# Designing a minibinder for a Mycolicibacterium NERD domain protein

The starting design is a 76-residue helical minibinder directed at a NERD domain-containing protein from Mycolicibacterium.

Target sequence: MSITPDEQPLLKSSERSTYRALIDQLEPNDLVVPGQRVTDHLKDHEVDFVVAIEGAGIVCIEVKGGEVWHDGDGWRQVRGGREFAIEPVRQAREACYALRDFIEKDPRCTQGRLRWDHVVVLPNTELPDDFGLPDCPRWKVIDRSDIGGLARRLNVP

Starting binder: QRRMSMQELWRRFEAAVDRSNITDPDDMYDLYKELVGENRGDGDDESSLEFLIFMIFLIVVRRFRRRLRRRRRRRQ

A model of the two together, with the target as the first chain:
């Protein structure tokens, strides 16, 4: 596991396992950029990882560890014995848009329109096979059973 | 004509920024262009991915360095 010094306090266990999977599965021309606990720049959202996939685009990833489920009204998470209401899809989407706006406004960005997407990774949770919401179809969530094919799930045209 | 992976290029760029204590985005971009030039071989076009990686790196490095400075005070 190749992480810069002092990254341990910044990466949670679920984030480390996701990072490892990305490093192991991505191609040499792809890049994963790990975030930190990242509230200082994006006050109303976080970007845990940004993955650049040659030929496919940029994918923003929000990782939610612990037990995660949707109770019909909203997403819930238990971590360290505490239960939280969470908005992982919104977090990922808003972080993705903020990053897109930041990058595409820079005059050094000579790109045409890039593909931007956002997904949620649940490394400790398996969702029902029939899971789906209007704003979160099943393919937007990469659960514990999906981790072995994480890079393939991100490399969708 | 051996190319580093993008992950290795990012790691070297991060280390170079840390060694030099660069915080100005324009200076970071100049350093980035230098490293990209070293990695490119003859005839390679700059890929759109390399620029986007630079921009992502700026965001991450800025957060990372702010966190380190506040927490450890190892360097000025």
């Amino acid at each position: 596991m190749s992480i810069t010094p002092d990254e341990q306090p910044l990466l949670k266990s679920s984030e480390r396992s996701t990072y490892r999977a990305l490093i192991d599965q991505l191609e040499p021309n792809d890049l994963v950029v790990p975030g930190q606990r990242v509230t200082d720049h994006l006050k109303d959202h976080e970007v845990d990882f940004v993955v650049a996939i040659e030929g496919a685009g940029i994918v923003c990833i929000e990782v939610k560890g612990g037990e995660v489920w949707h109770d019909g009204d909203g997403w819930r998470q238990v971590r360290g014995g505490r239960e939280f209401a969470i908005e992982p899809v919104r977090q990922a989407r808003e972080a993705c848009y903020a990053l897109r706006d930041f990058i595409e406004k820079d005059p050094r960005c000579t790109q045409g329109r890039l593909r931007w997407d956002h997904v949620v990774v649940l490394p400790n949770t398996e969702l029902p096979d029939d899971f789906g919401l209007p704003d979160c179809p099943r393919w937007k969530v990469i659960d514990r059973s999906d981790i072995g094919g994480l890079a393939r799930r991100l490399n969708v045209p | 004509q051996r190319r580093m992976s993008m992950q290795e290029l990012w790691r070297r760029f991060e280390a170079a920024v840390d060694r030099s204590n660069i915080t100005d985005p324009d200076d970071m971009y100049d350093l980035y262009k230098e490293l990209v030039g070293e990695n490119r071989g003859d005839g390679d076009d700059e890929s759109s991915l390399e620029f986007l990686i630079f921009m992502i790196f700026l965001i991450v490095v800025r957060r990372f360095r702010r966190r380190l400075r506040r927490r450890r005070r190892r360097r000025q």

Binder helix 3 lays L49, L52, I53, M55 and I56 across a hydrophobic surface that includes target L31, V33, A52, I58 and I103. Helix 1 meets the target loop around P28, and D26 in helix 2 forms a salt bridge with target R108.

All structures and outcomes here are model predictions, with no experimental measurement behind them. Each design modifies the reference, meaning the best binder so far, and is compared with it.

## Helix 3 and the hydrophobic surface

With E46L and L49Y, predicted binding is much stronger. Like the leucine, Y49 lies against target A52, I53 and E54, but it adds hydrogen bonds to the backbone of target N29, A52 and E54. L46 only grazes target T110, so the tyrosine seems the likelier contributor, although the whole binder also shifts. This design becomes the reference.

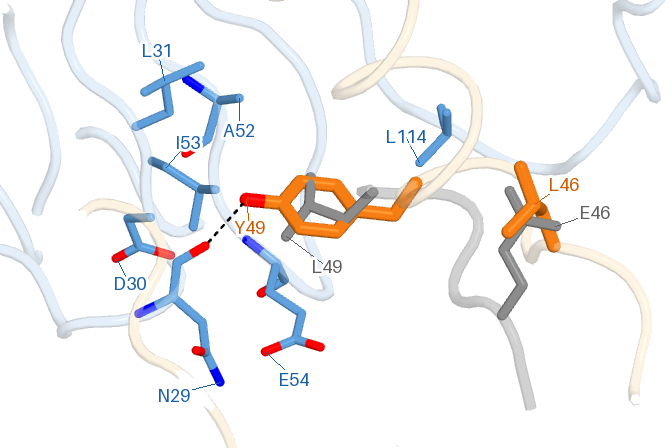
L49Y and E46L near target N29, A52, I53 and E54, with old side chains gray, new ones orange and target residues blue. Only one of the repeated predictions is pictured each time, with dashes for its possible hydrogen bonds; some don't hold up in repeat predictions, and the text doesn't count them.

S5N with I56A is predicted to be very harmful. N5 keeps the serine's contact with target P28, whereas A56 gives up the isoleucine's contact with target L31, and the pose changes. Alanine is probably too small for this nonpolar surface.

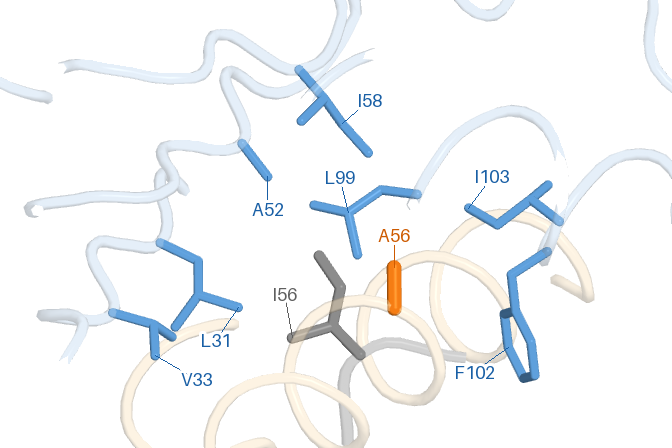
I56A beside target L31, V33 and I103.

The pair I53V and F64A is predicted to be harmless. Valine still reaches target L31, and losing the contact between F64 and target R37 has no evident cost. Without a gain, the reference stays.

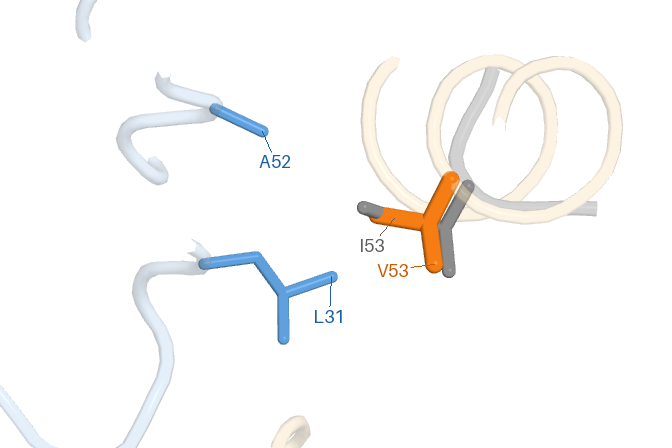
I53V beside target L31 and A52.

## Around target F102 and R108

Predicted binding holds level with P25L, F51E and I59L. L25 loses the proline's backbone hydrogen bond to target R108, and E51 retains little of the ring's contact with target D106, R108 and C109. L59 stays against target F102, trading V38 and H41 for L99. The binder settles differently, which may offset the losses.

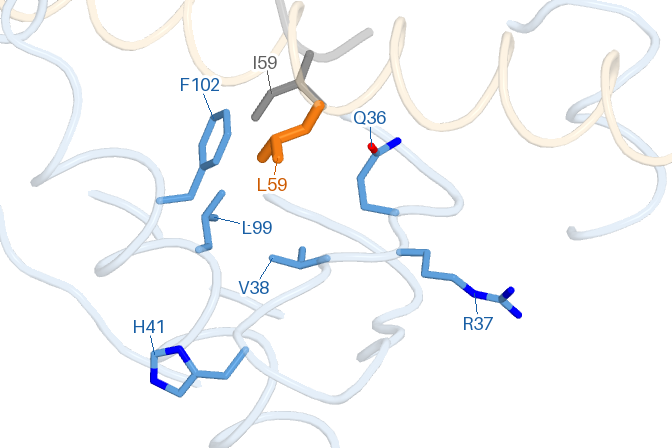
I59L among target V38, H41, L99 and F102.

A design carrying D26Y and F57I is predicted to bind worse. Y26 rests against target R108 but cannot form the aspartate's salt bridge, while I57 still meets target L31. The pose moves, and neither replacement can be singled out.

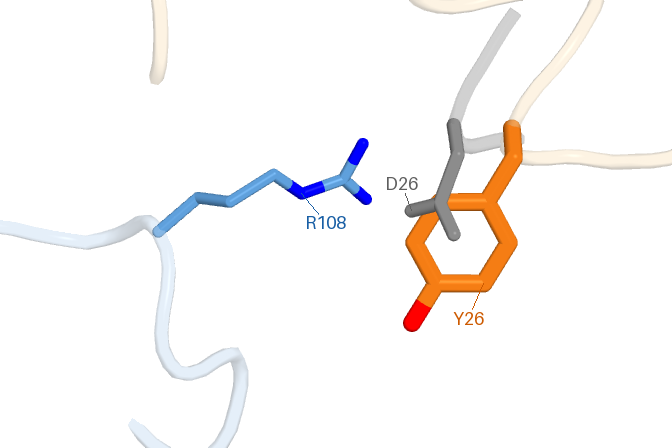
D26Y next to target R108.

## The target loop leading to L114

S48T and L52V have a positive predicted effect. The serine's hydrogen bond to the target G112 backbone gives way to one from T48 to target Q111, and the threonine touches target G112 and R113 as well as L114. V52 keeps target I58, L114 and W116 and adds I103. Compact, branched side chains appear to fit here, and both pass into the new reference.

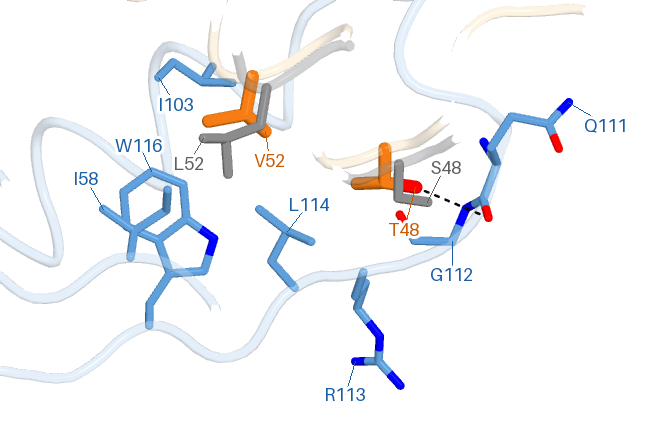
L52V and S48T with target I58, I103, Q111, L114 and W116.

Combining P25Y with D26G leaves predicted binding about the same. Glycine removes the salt bridge to target R108, while Y25 lies against that arginine more fully than the proline does. The bridge therefore looks dispensable, at least with this neighbour.

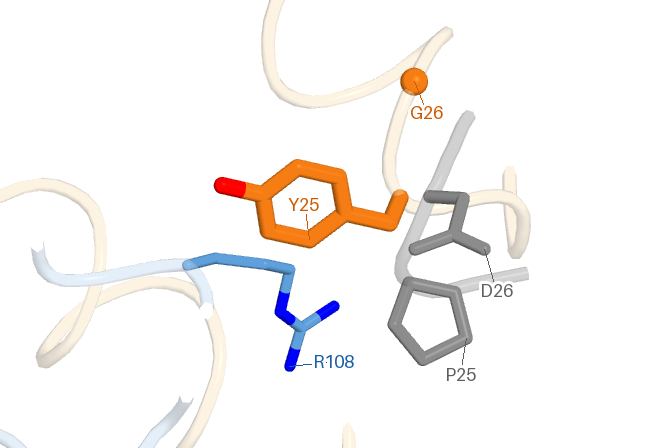
P25Y and D26G beside target R108.

## The target backbone near N29 and E54

Y49F together with V60Q is predicted to be harmless. F49 keeps the contacts with target A52, I53, E54 and L114 but loses the tyrosine's hydrogen bonds. Q60 leaves target R37 for V33 and a hydrogen bond to the target P34 backbone. Unless that compensates, the ring at position 49 probably matters more than its hydroxyl.

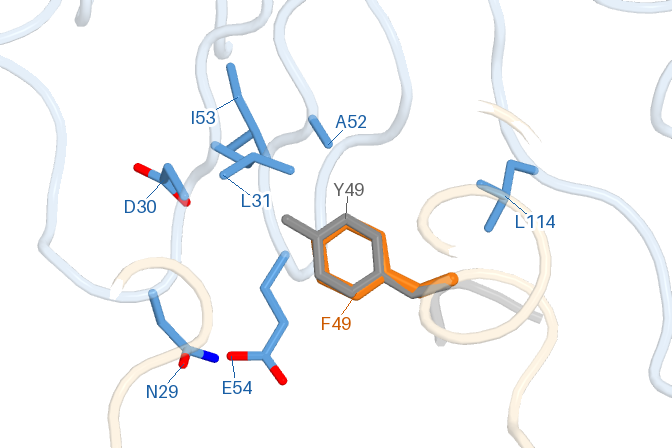
Y49F among target N29, A52, I53, E54 and L114.

Predicted binding is far weaker with R11E, D26Y and Y49R. R49 keeps a hydrogen bond to target N29 but loses target A52 and I53, suggesting that a flexible, charged chain substitutes poorly for the ring. Y26 also gives up the salt bridge to target R108, and E11 merely brushes target S2.

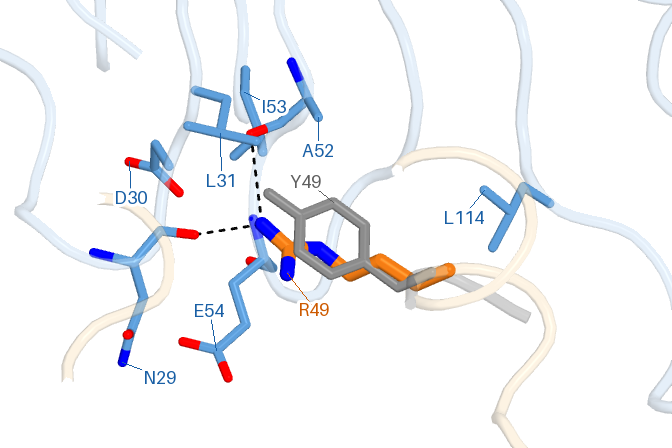
Y49R among target N29, A52, I53 and E54.

## The edge around target Q36

S5T and R63K make no appreciable predicted difference. T5 still touches target P28. K63 preserves the arginine's contacts with target Q36 and R37 and adds a salt bridge to target D40, with no net benefit.

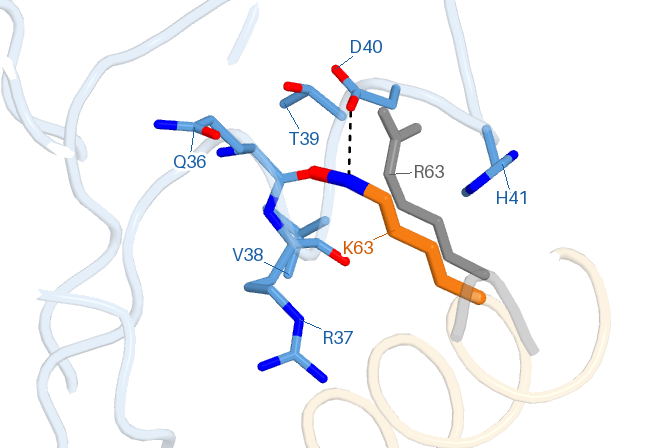
R63K near target Q36, R37 and D40.

I56L, V60A and R63Q are jointly predicted to be helpful. Where the isoleucine makes only glancing contacts, L56 sits against target V33, Q36 and V50, with its backbone hydrogen-bonded to Q36. A60 withdraws from target R37. Q63 exchanges a hydrogen bond to the target Q36 backbone for bonds to that of G35 and R37. Better nonpolar fit and removal of a positive charge beside target R37 may both contribute. The reference takes on all three.

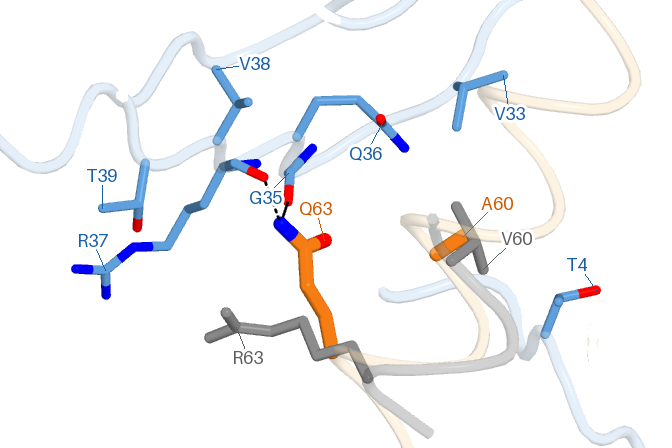
R63Q and V60A near target G35, Q36 and R37.

## Between target I103 and W116

The predicted effect of Y29P, S47N and T48Q is strongly negative. P29 loses most of the tyrosine's contact with target R108, and proline may disrupt helix 2. Q48 keeps a hydrogen bond to target G112 but loses the threonine's bond to Q111 and contact with R113. N47, like serine, hardly reaches target Q111.

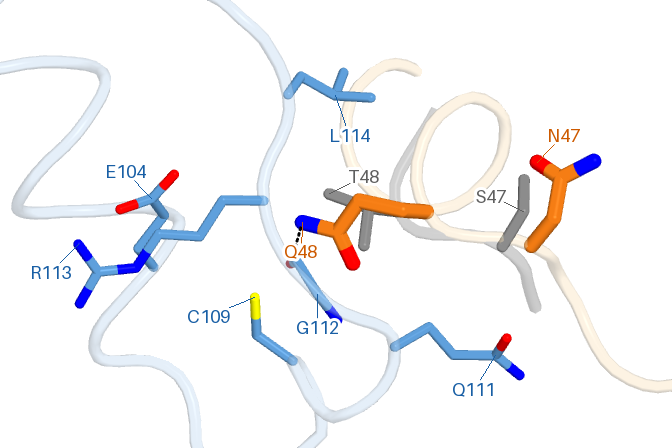
T48Q and S47N along target Q111, G112, R113 and L114.

With M6F, Y29N and F51H, the design is predicted to bind much worse. F6 loses the methionine's hold on target N29, and binder N29 no longer reaches target R108. H51 keeps target R108 and C109 but drops I103 and D106. The cost cannot be divided among these three losses.

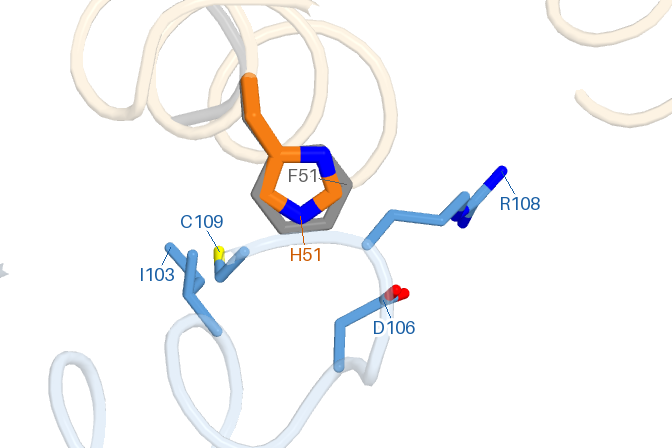
F51H near target I103, D106, R108 and C109.

D45Q, V52A and L56P are predicted to be severely harmful. Q45 adds a hydrogen bond to target T110, but A52 retains only target I103 of the valine's partners, and P56 loses target V50. The pose shifts, plausibly because alanine underfills the hydrophobic patch and proline distorts helix 3.

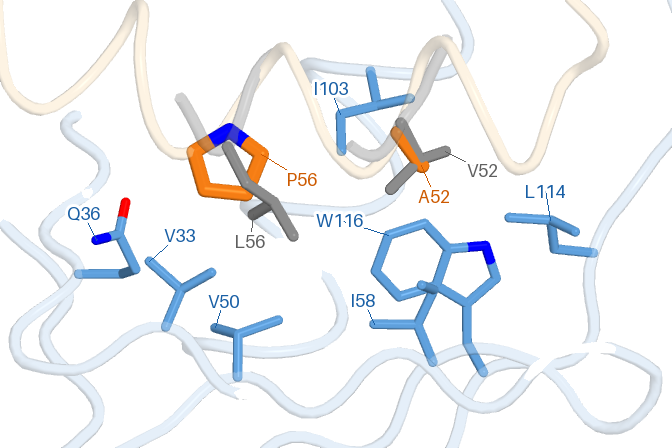
L56P and V52A facing target V33, V50, I58, I103 and W116.

P25I with F51L gives much weaker predicted binding. I25 gains only a faint contact with target R108. L51, like the histidine, loses target I103 and D106, and the binder moves, breaking its Q7 hydrogen bonds to target E27 and P28. Phenylalanine may suit this pose best, although the E51 design shows that an earlier pose tolerates its loss.

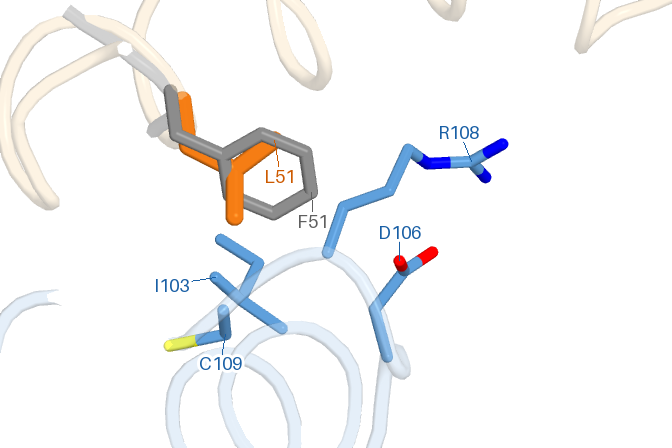
F51L near target I103, D106, R108 and C109.

## The target's N-terminal segment

For S5Q and F57K, the predicted effect is very negative. Q5 loosens the contact with target P28, and K57 leaves the ring's place against target I3 and T4 for target L31. A charge probably fits poorly among these largely nonpolar neighbours.

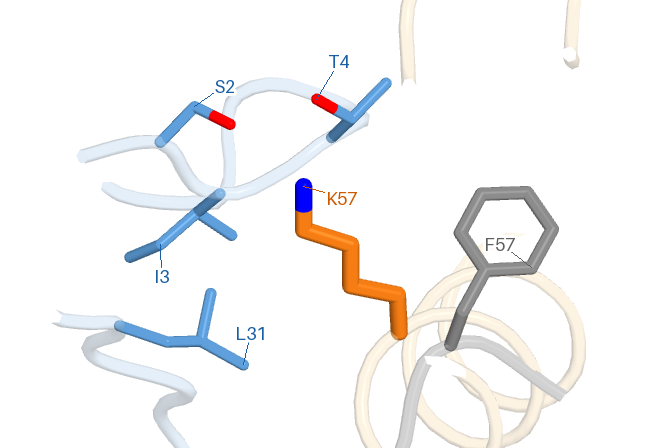
F57K near target I3, T4 and L31.

E14F, I53L and F57H together are predicted to be harmful. F14 touches target I3 and P5 but cannot make the glutamate's hydrogen bonds to target S2, I3 and T4. H57 also leaves this segment, while L53 moves from target A52 to L31. A looser hold on the target's N-terminus may explain the result.

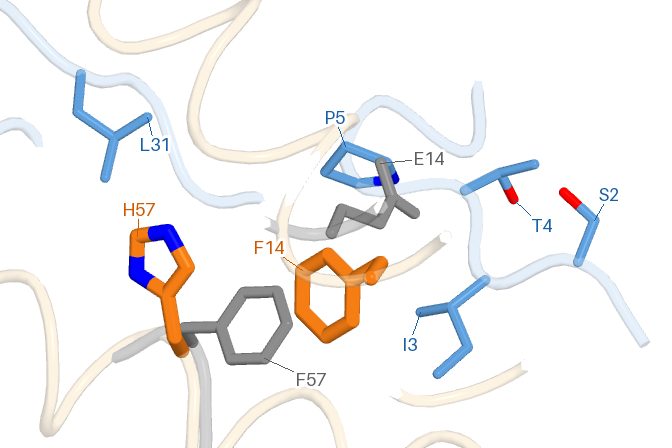
E14F and F57H beside target S2, I3, T4 and P5.

The design with L56H and V61D is predicted to bind worse. H56 adds a hydrogen bond to target Q36 and reaches target L99 and I103, but loses V33. D61 keeps little of the valine's contact with target I3. Both put polar groups on greasy surfaces, where shedding water may cost more than the new bond repays.

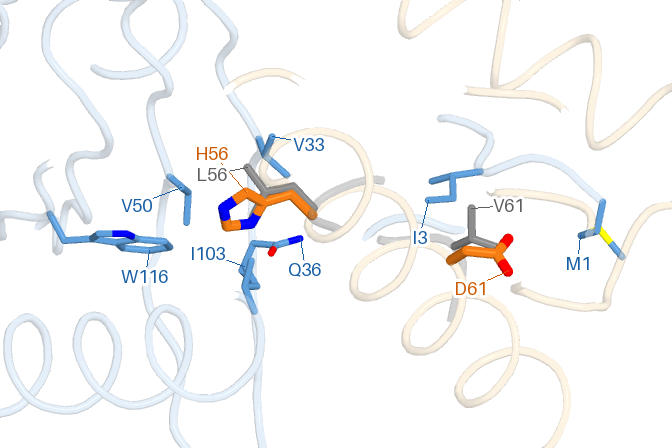
L56H and V61D near target I3, V33, Q36 and V50.

## What the target wants

The best design carries E46L, S48T, L49Y, L52V, I56L, V60A and R63Q. It is predicted to bind far better than the start, with a confidently modelled interface.

Final binder: QRRMSMQELWRRFEAAVDRSNITDPDDMYDLYKELVGENRGDGDDLSTYEFVIFMLFLIAVRQFRRRLRRRRRRRQ

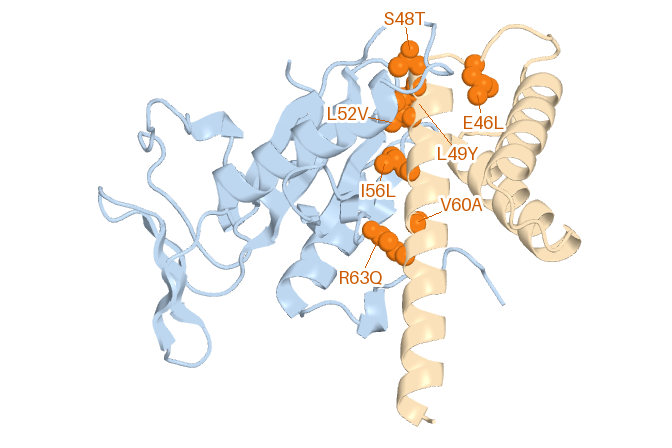
The final complex, with the target pale blue, the binder pale orange and side chains that differ from the start as orange spheres.

The predictions favor an interface carried by helix 3, though grouped replacements leave individual contributions uncertain. They favor an aromatic ring at binder position 49 against target A52 and I53, valine at 52 against target I58 and W116, and leucine at 56 against target V33 and V50. Small or neutral polar side chains suit the margins: T48 and Q63 both hydrogen-bond to target backbone.

In the final pose, the predictions also favor keeping binder F51 near target I103, F57 and V61 against target I3, and E14 bonded to the target's N-terminal segment. Binder M6 and Q7 hold the target P28 loop, and Y29 covers target R108. Designs fare poorly with proline in the contacting helices, alanine at 52 or 56, or polar or charged replacements at 49, 56, 57 or 61. An extra salt bridge at the edge brings no predicted gain.